Side-chain substitutions in a nanobody designed against a Rubritalea gamma-glutamylcyclotransferase family protein

Target sequence: MFEVFVYGSLRQGASNSFRMAGAELLGPGVVSGRLYRVDWYPGIKLSNDRDDASEVIGEVYRIGDSMMAALDEYEGGEYQKKSVQVRKCENCDQAIVWEYLPATEELELIESGDWMDAESP

Starting nanobody sequence: QVQLQESGGGLVQAGGSLRLSCAASGRTDGIHESGWFRQAPGKEREFVATVLERSGIPVYADFVKGRFTLSRDNAKNMVYLQMNSLKPEDTAVYYCGAIAPRQRTGFLRRRMYWGQGTQVTVSS

Predicted structure:
């Protein structure tokens, strides 16, 4: 079993939330980082800088091996799994997140850190 | 660019069957995932079934599990949806969708492609 932090298309109410069907939702949470609009989906850049107060809002799920493999394939080569500290989640303090690998300098920063605020199609 | 064309829709009585087909053309070598969504009048587009290219394992929405079967013919770039035991509630426009990478400004980005849809009408 794995704990994963989802912050974009996989979130409840988002375009690909169906992929989380059957997973155990542990609750909302936040991760230190900055959220960028890539296209119809976002990407997080994680932050370990104490002076960067930016947060990304998401949800933590507990998933099995088969779902982990499916999500890895869905996320593809633009992302890499990282272990992160999750705050404001009562049932989980650490999770795996898919961090966006390409450069974000030309991408729109989502200042709220919340993909659900940025846009609905 | 990927182009998707659905076919196989139509009018059928409740309890009947239909087989939807989706032909992919253009730059199909990068298709990451393909599947089916549907939209009934006045409702949001909803997930029906999808399959990731590499694993080949399909995922179904709860409401269609056991009645619909997604399959692929990779040699022909075809995705199919066999729909059995159809109900009036299945009446909708069915869309084939695909995710494929497209390079822009030196980076690959995942693009979502949709067909124009095929009408399925299930009479009671």
């Amino acid at each position: 079993m794995f704990e994963v932090f989802v912050y974009g298309s996989l979130r409840q109410g988002a375009s690909n939330s169906f992929r989380m069907a059957g997973a155990e939702l542990l609750g909302p949470g936040v991760v230190s980082g900055r959220l960028y609009r890539v296209d119809w989906y976002p990407g997080i850049k994680l932050s370990n800088d104490r002076d960067d107060a930016s947060e990304v809002i998401g949800e933590v799920y507990r998933i099995g091996d088969s779902m982990m493999a499916a999500l890895d394939e869905y996320e593809g080569g633009e992302y890499q799994k990282k272990s992160v500290q999750v705050r404001k989640c009562e049932n989980c303090d650490q999770a795996i997140v898919w961090e966006y690998l390409p450069a974000t300098e030309e991408l729109e920063l989502i200042e709220s850190g919340d993909w659900m605020d940025a846009e609905s199609p | 660019q990927v182009q998707l064309q659905e076919s196989g829709g139509g009018l059928v009585q409740a309890g009947g069957s239909l087989r939807l087909s989706c032909a992919a053309s253009g730059r199909t070598d990068g298709i990451h995932e393909s599947g089916w969504f549907r939209q009934a009048p006045g409702k949001e587009r909803e997930f029906v079934a999808t399959v990731l290219e590499r694993s080949g394992i399909p995922v179904y929405a709860d409401f269609v599990k056991g009645r619909f079967t997604l399959s692929r013919d990779n040699a022909k770039n075809m995705v199919y949806l066999q729909m059995n035991s159809l109900k009036p509630e299945d009446t909708a426009v069915y869309y084939c969708g695909a995710i494929a990478p497209r390079q822009r400004t030196g980076f690959l980005r995942r693009r979502m492609y949709w067909g124009q849809g095929t009408q399925v009408t299930v009479s009671s």

Residues were numbered sequentially along each chain, without an antibody numbering scheme. All structures and effects on binding were computed estimates, and none was tested by experiment.

The site combined exposed aromatic residues with acidic ones. The nanobody's framework residues Phe37 and Phe47, with Thr50 of CDR2, lay against target Phe18, while Glu33 of CDR1 formed a salt bridge with target Arg19. CDR1 and CDR2 converged on the target helix bearing Ala70, Glu73 and Tyr74. CDR3 reached the target loop from Val38 to Tyr41, as well as Glu75, Glu78 and Pro102. Each candidate was compared with the baseline, the best design up to that point, beginning with the starting nanobody.

Candidate 1. Arginine 110 in CDR3 was changed to tryptophan. The arginine had hydrogen-bonded through its backbone to target Trp40 and Tyr41, rested against Tyr41, bonded to the Tyr74 backbone and formed salt bridges with Glu75 and Glu78. The substitution was expected to hurt binding severely, and no reliable binding arrangement emerged. A rigid, neutral indole probably suited this acidic site poorly.

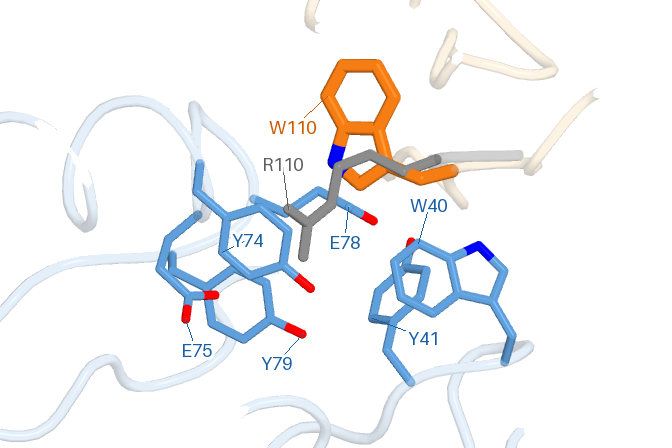
Arginine 110 to tryptophan, laid onto the earlier design's pose near target Trp40, Tyr41, Glu75 and Glu78, with the old side chain gray, the new one orange and target residues blue. In every panel, a dashed line is a polar contact in that particular model; a bond that most other predictions lack is treated as absent in the text.

Candidate 2. Arginine 109 in CDR3, which had hydrogen-bonded to the backbone of target Val38, became glycine. This was expected to hurt. The glycine backbone bonded to target Glu78 and nanobody Leu108 met target Pro102, but nanobody Phe107 left Pro102 and Arg110 no longer lay against target Glu75. Removing the side chain may have loosened the loop and displaced its neighbors.

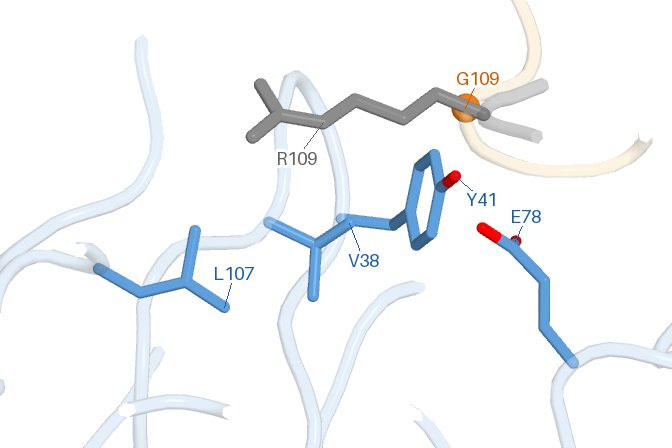
Arginine 109 to glycine, with target Val38, Tyr41, Glu78 and Leu107.

Candidate 3. In CDR2, threonine 50 was changed to leucine and arginine 54 to serine. Thr50 had touched target Phe18, and Arg54 had lain against target Glu73 and bonded to it through its own backbone. The pair was expected to hurt badly, and the complex could not be modeled with confidence. Leucine may have crowded Phe18, or serine may have covered too little of Glu73, but neither was tested alone.

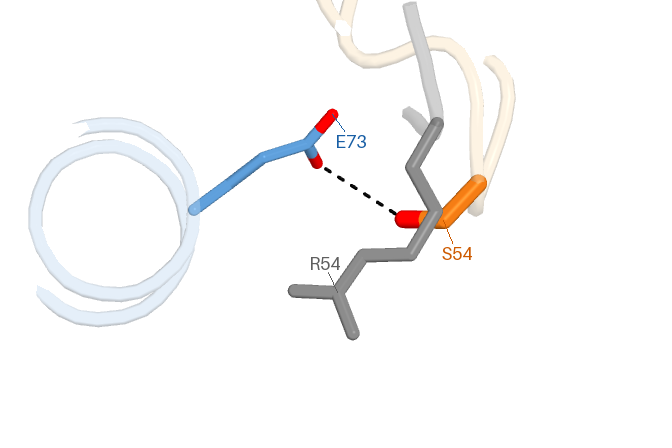
Arginine 54 to serine, with target Glu73.

Candidate 4. Leucine 52 in CDR2 became threonine, and phenylalanine 107 in CDR3 became methionine. The leucine had nestled against target Ala70, Glu73 and Tyr74, and the phenylalanine against target Pro102. Together they were expected to hurt greatly, leaving the nanobody's placement uncertain. The shorter, more polar threonine may have covered the helix poorly, although methionine could also have contributed.

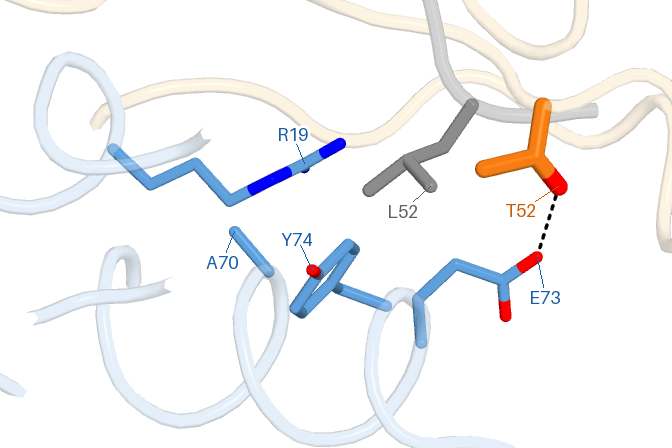
Leucine 52 to threonine, with target Arg19, Ala70, Glu73 and Tyr74.

Candidate 5. Leucine 52 to asparagine was combined with arginine 111 to aspartate. Leu52 had covered the target helix, whereas Arg111 in CDR3 had only grazed target Asp39 and Trp40. The combination was expected to hurt. The nanobody adopted a different pose, with Asn52 just brushing target Glu106 and Asp111 bonded to the backbone of target Gly77. Losing a nonpolar contact or placing a negative charge near Asp39 could each have disfavored the original arrangement.

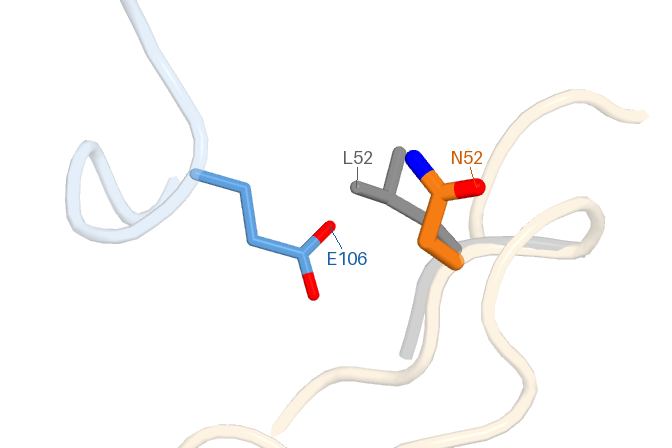
Leucine 52 to asparagine, with the old binder laid onto the new pose beside target Glu106.

Candidate 6. Histidine 32 in CDR1 was changed to phenylalanine, alongside phenylalanine 107 to methionine. His32 had touched target Glu73 and hydrogen-bonded to the backbone of Glu73 and Tyr74, while Phe107 had rested on target Pro102. These substitutions were expected to hurt. Met107 preserved the proline contact, but Phe32 made no consistent contact. The phenyl ring's inability to donate hydrogen bonds was the likelier cause, though it was not isolated.

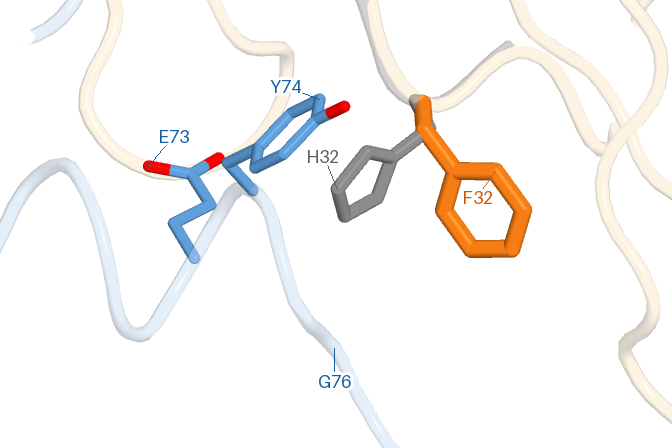
Histidine 32 to phenylalanine, with target Glu73, Tyr74 and Gly76.

Candidate 7. Leucine 52 became tyrosine and arginine 110 became phenylalanine. The leucine had sat against target Ala70, Glu73 and Tyr74, and the arginine had linked target Trp40 and Tyr41 with Glu75 and Glu78. The pair was expected to hurt severely, and no dependable model of the complex resulted. As in candidate 1, a neutral ring replaced the charge at 110, and the bulkier tyrosine may also have crowded the helix.

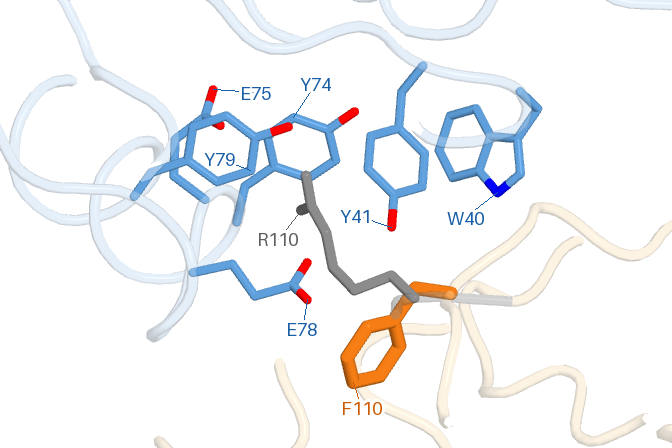
Arginine 110 to phenylalanine, with target Trp40, Tyr41, Glu75 and Glu78.

Candidate 8. Isoleucine 57 in CDR2, which had no consistent target contact, was changed to tyrosine. The substitution was expected to help, and this candidate became the baseline. Tyr57 also lacked a lasting contact in this model, so the contacts did not explain the gain.

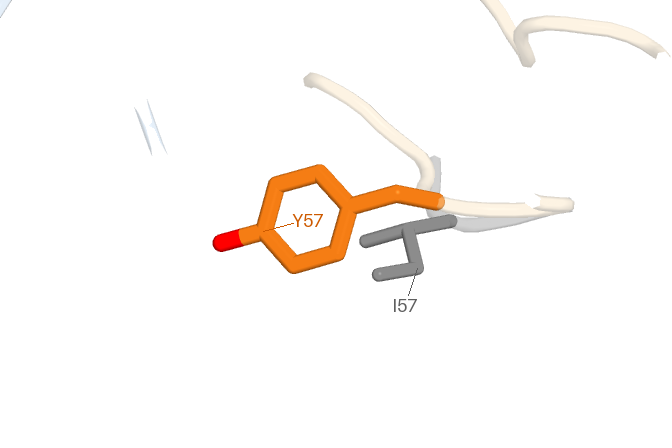
Isoleucine 57 to tyrosine, with no target residue close enough to be drawn.

Candidate 9. Serine 55 in CDR2 became threonine. The serine had hydrogen-bonded to target Glu73 through both backbone and side chain. Adding this methyl group was expected to hurt substantially. Thr55 kept those bonds and also pressed against Glu73, while nanobody Thr50 lost touch with target Phe18. The branched side chain may have shifted CDR2, but the contacts hardly accounted for so large a penalty.

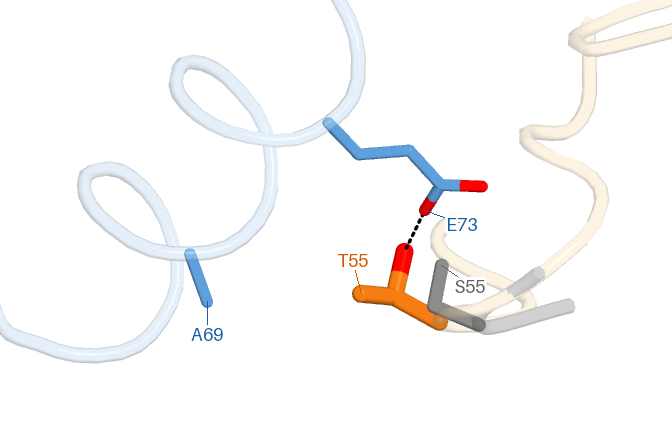
Serine 55 to threonine, with target Ala69 and Glu73.

Candidate 10. Serine 55 to threonine was paired with arginine 110 to lysine. Ser55 had bonded to target Glu73, and Arg110 had engaged target Trp40, Tyr41, Tyr74, Glu75 and Glu78. The pair was expected to hurt, though less than threonine alone. Thr55 retained its bonds and touched target Ala69. Lys110 kept the backbone bonds to Trp40 and Tyr41 and the Glu78 salt bridge, and bonded to the backbone of Glu75 instead of Tyr74. Nanobody Glu53 and Tyr57 reached target Glu73 and Ser66, respectively, but His32 lost its hydrogen bonds. Comparison with candidate 9 suggested that threonine caused the penalty and lysine partly offset it.

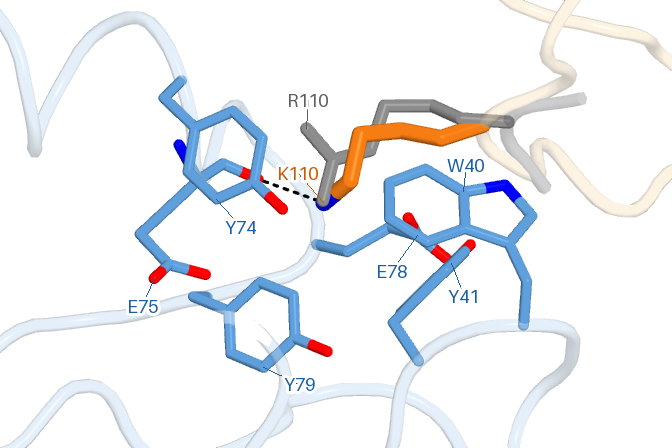
Arginine 110 to lysine, with target Trp40, Tyr41, Glu75 and Glu78.

Candidate 11. In CDR3, phenylalanine 107 was changed to arginine and arginine 109 to leucine. They had contacted target Pro102 and Val38, respectively. The pair was expected to help and was carried into a new baseline alongside Tyr57. Arg107 hydrogen-bonded to target Tyr100 and the Ala103 backbone and lay against the target's Leu107. Leu109 settled against target Asp39, while nanobody Arg110 lost its salt bridge to Glu78. Arginine's long polar reach may have anchored the loop, and leucine, unlike glycine, preserved bulk at 109. Their contributions were not separated.

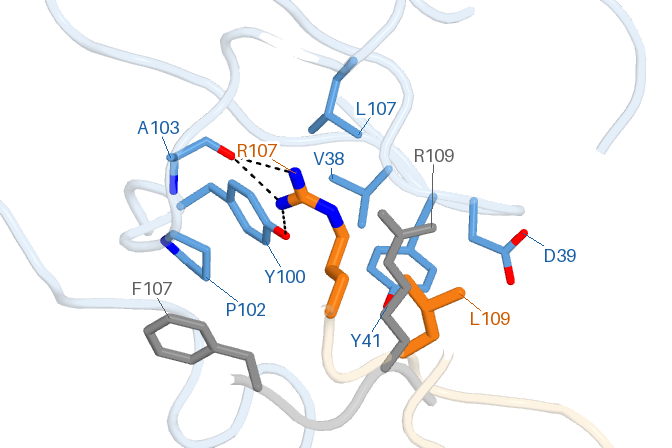
Phenylalanine 107 to arginine and arginine 109 to leucine, with the old binder laid onto the new pose near target Asp39, Tyr100, Ala103 and Leu107.

Candidate 12. Proline 101 in CDR3 became arginine, and arginine 110 became lysine. The proline had no persistent target contact, while Arg110 had bonded to target Trp40, Tyr41 and the Tyr74 backbone. These substitutions were expected to help, and both joined the baseline. Arg101 formed a salt bridge with target Glu78. Lys110 kept the backbone bonds to Trp40 and Tyr41, lay between Tyr41 and Glu75, and bonded to the Glu75 backbone. The pair plausibly restored a charge partner for Glu78 while keeping a flexible cation at 110, but neither could be credited alone.

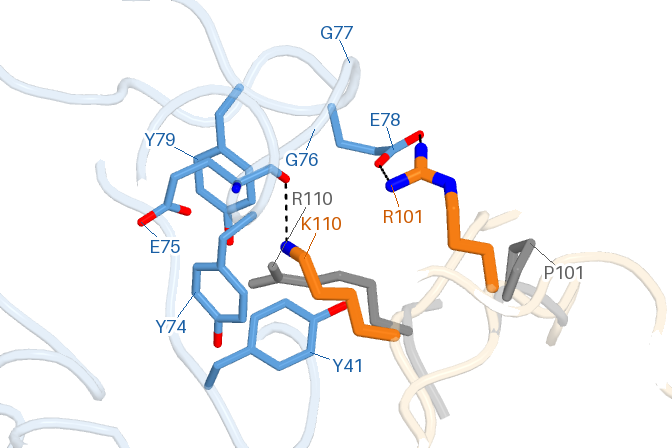
Proline 101 to arginine and arginine 110 to lysine, with target Tyr41, Tyr74, Glu75 and Glu78.

Candidate 13. Arginine 54 to isoleucine in CDR2 was combined with methionine 112 to proline in CDR3. Arg54 had contacted target Glu73, and Met112 had rested against target Trp40. The combination was expected to hurt heavily. Ile54 preserved the Glu73 contacts, but Pro112 no longer reached Trp40. Nanobody Arg107 lost its bonds to target Tyr100 and Ala103, and His32 no longer rested on target Tyr74. Nanobody Tyr57 met target Ser66 and Lys110 gained a salt bridge with target Glu75, evidently without compensating. Proline may have both uncovered the tryptophan and distorted CDR3.

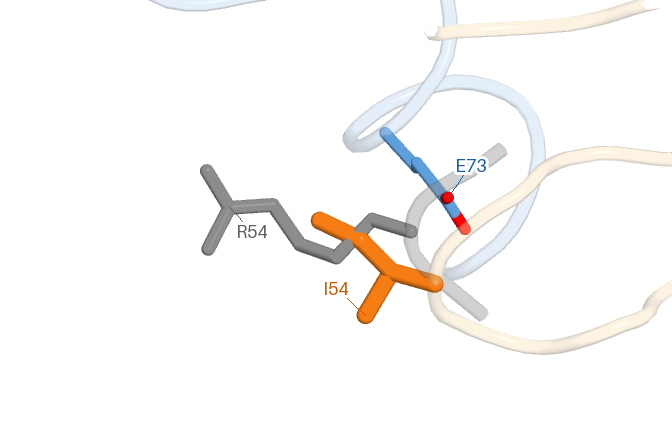
Arginine 54 to isoleucine, with target Glu73.

Candidate 14. Arginine 54, which lay against target Glu73 and bonded to it through the backbone, was changed to isoleucine alone. This was expected to make little difference, and the baseline was retained. Ile54 kept both interactions, and nanobody Arg101 added a bond to the backbone of target Glu75. The charge at 54 therefore appeared dispensable, which implicated proline in the preceding penalty.

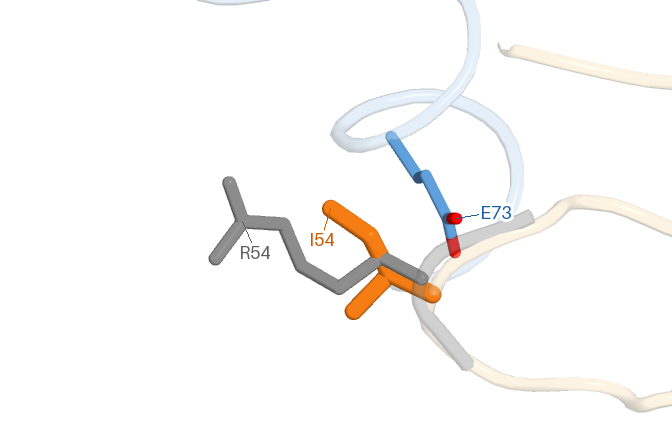
Arginine 54 to isoleucine as a single substitution, with target Glu73.

Candidate 15. Serine 34 in CDR1, which had no stable target contact, became alanine. The substitution was expected neither to help nor to hurt appreciably and was not adopted. Alanine likewise made no steady contact, suggesting that the hydroxyl mattered little.

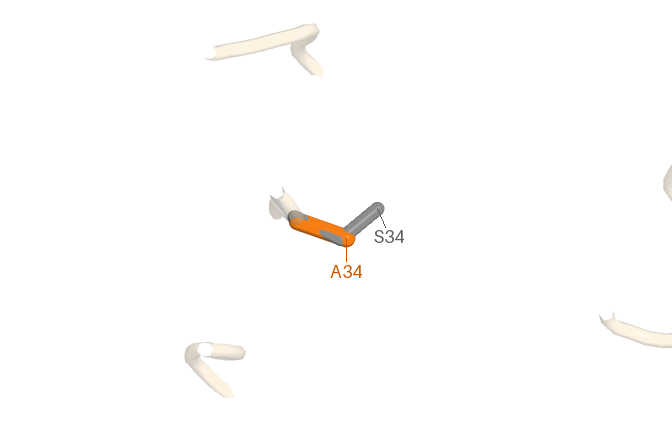
Serine 34 to alanine, with no target residue close enough to be drawn.

The best design overall was candidate 12, carrying Tyr57, Arg101, Arg107, Leu109 and Lys110. It was predicted to bind far better than the starting nanobody, with a confidently modeled interface. In that model, nanobody Tyr57 touched target Ala70, Leu108 lay against target Glu78, and Arg111 formed a salt bridge with target Asp39.

Final nanobody sequence: QVQLQESGGGLVQAGGSLRLSCAASGRTDGIHESGWFRQAPGKEREFVATVLERSGYPVYADFVKGRFTLSRDNAKNMVYLQMNSLKPEDTAVYYCGAIARRQRTGRLLKRMYWGQGTQVTVSS

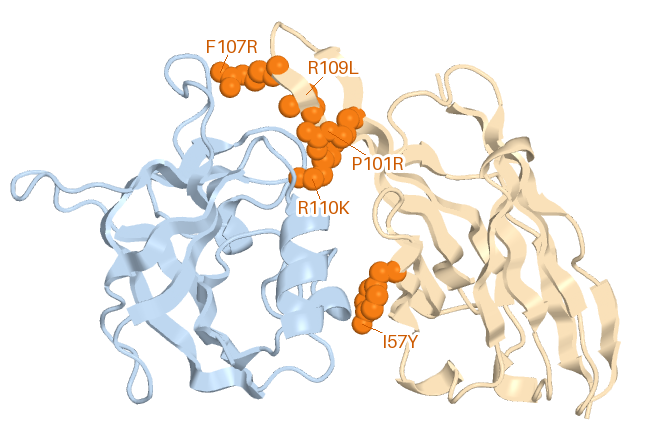
The whole final complex, with the target pale blue, the nanobody pale orange and side chains that differ from the start shown as orange spheres.

The predictions favored a positively charged CDR3 facing this target's acidic loops. That meant a flexible cation at nanobody position 110, between target Tyr41 and Glu75, and arginine at 101 for target Glu78. They also favored arginine at 107 reaching target Tyr100 and Ala103, paired with leucine at 109, and methionine at 112 against target Trp40. Along the target helix, the preferred nanobody residues were hydrogen-bonding His32, nonpolar Leu52, small Ser55 and aromatic Tyr57, while position 54 accepted arginine or isoleucine. The contacts of nanobody Phe37 and Phe47 with target Phe18, and of Glu33 with target Arg19, persisted but were never probed.

The predictions disfavored aromatic rings at nanobody position 110, glycine at 109, threonine at 55 and proline at 112. Replacing His32, Thr50, Leu52 or Arg111 also accompanied poorer predicted binding, although those changes were tested only in pairs.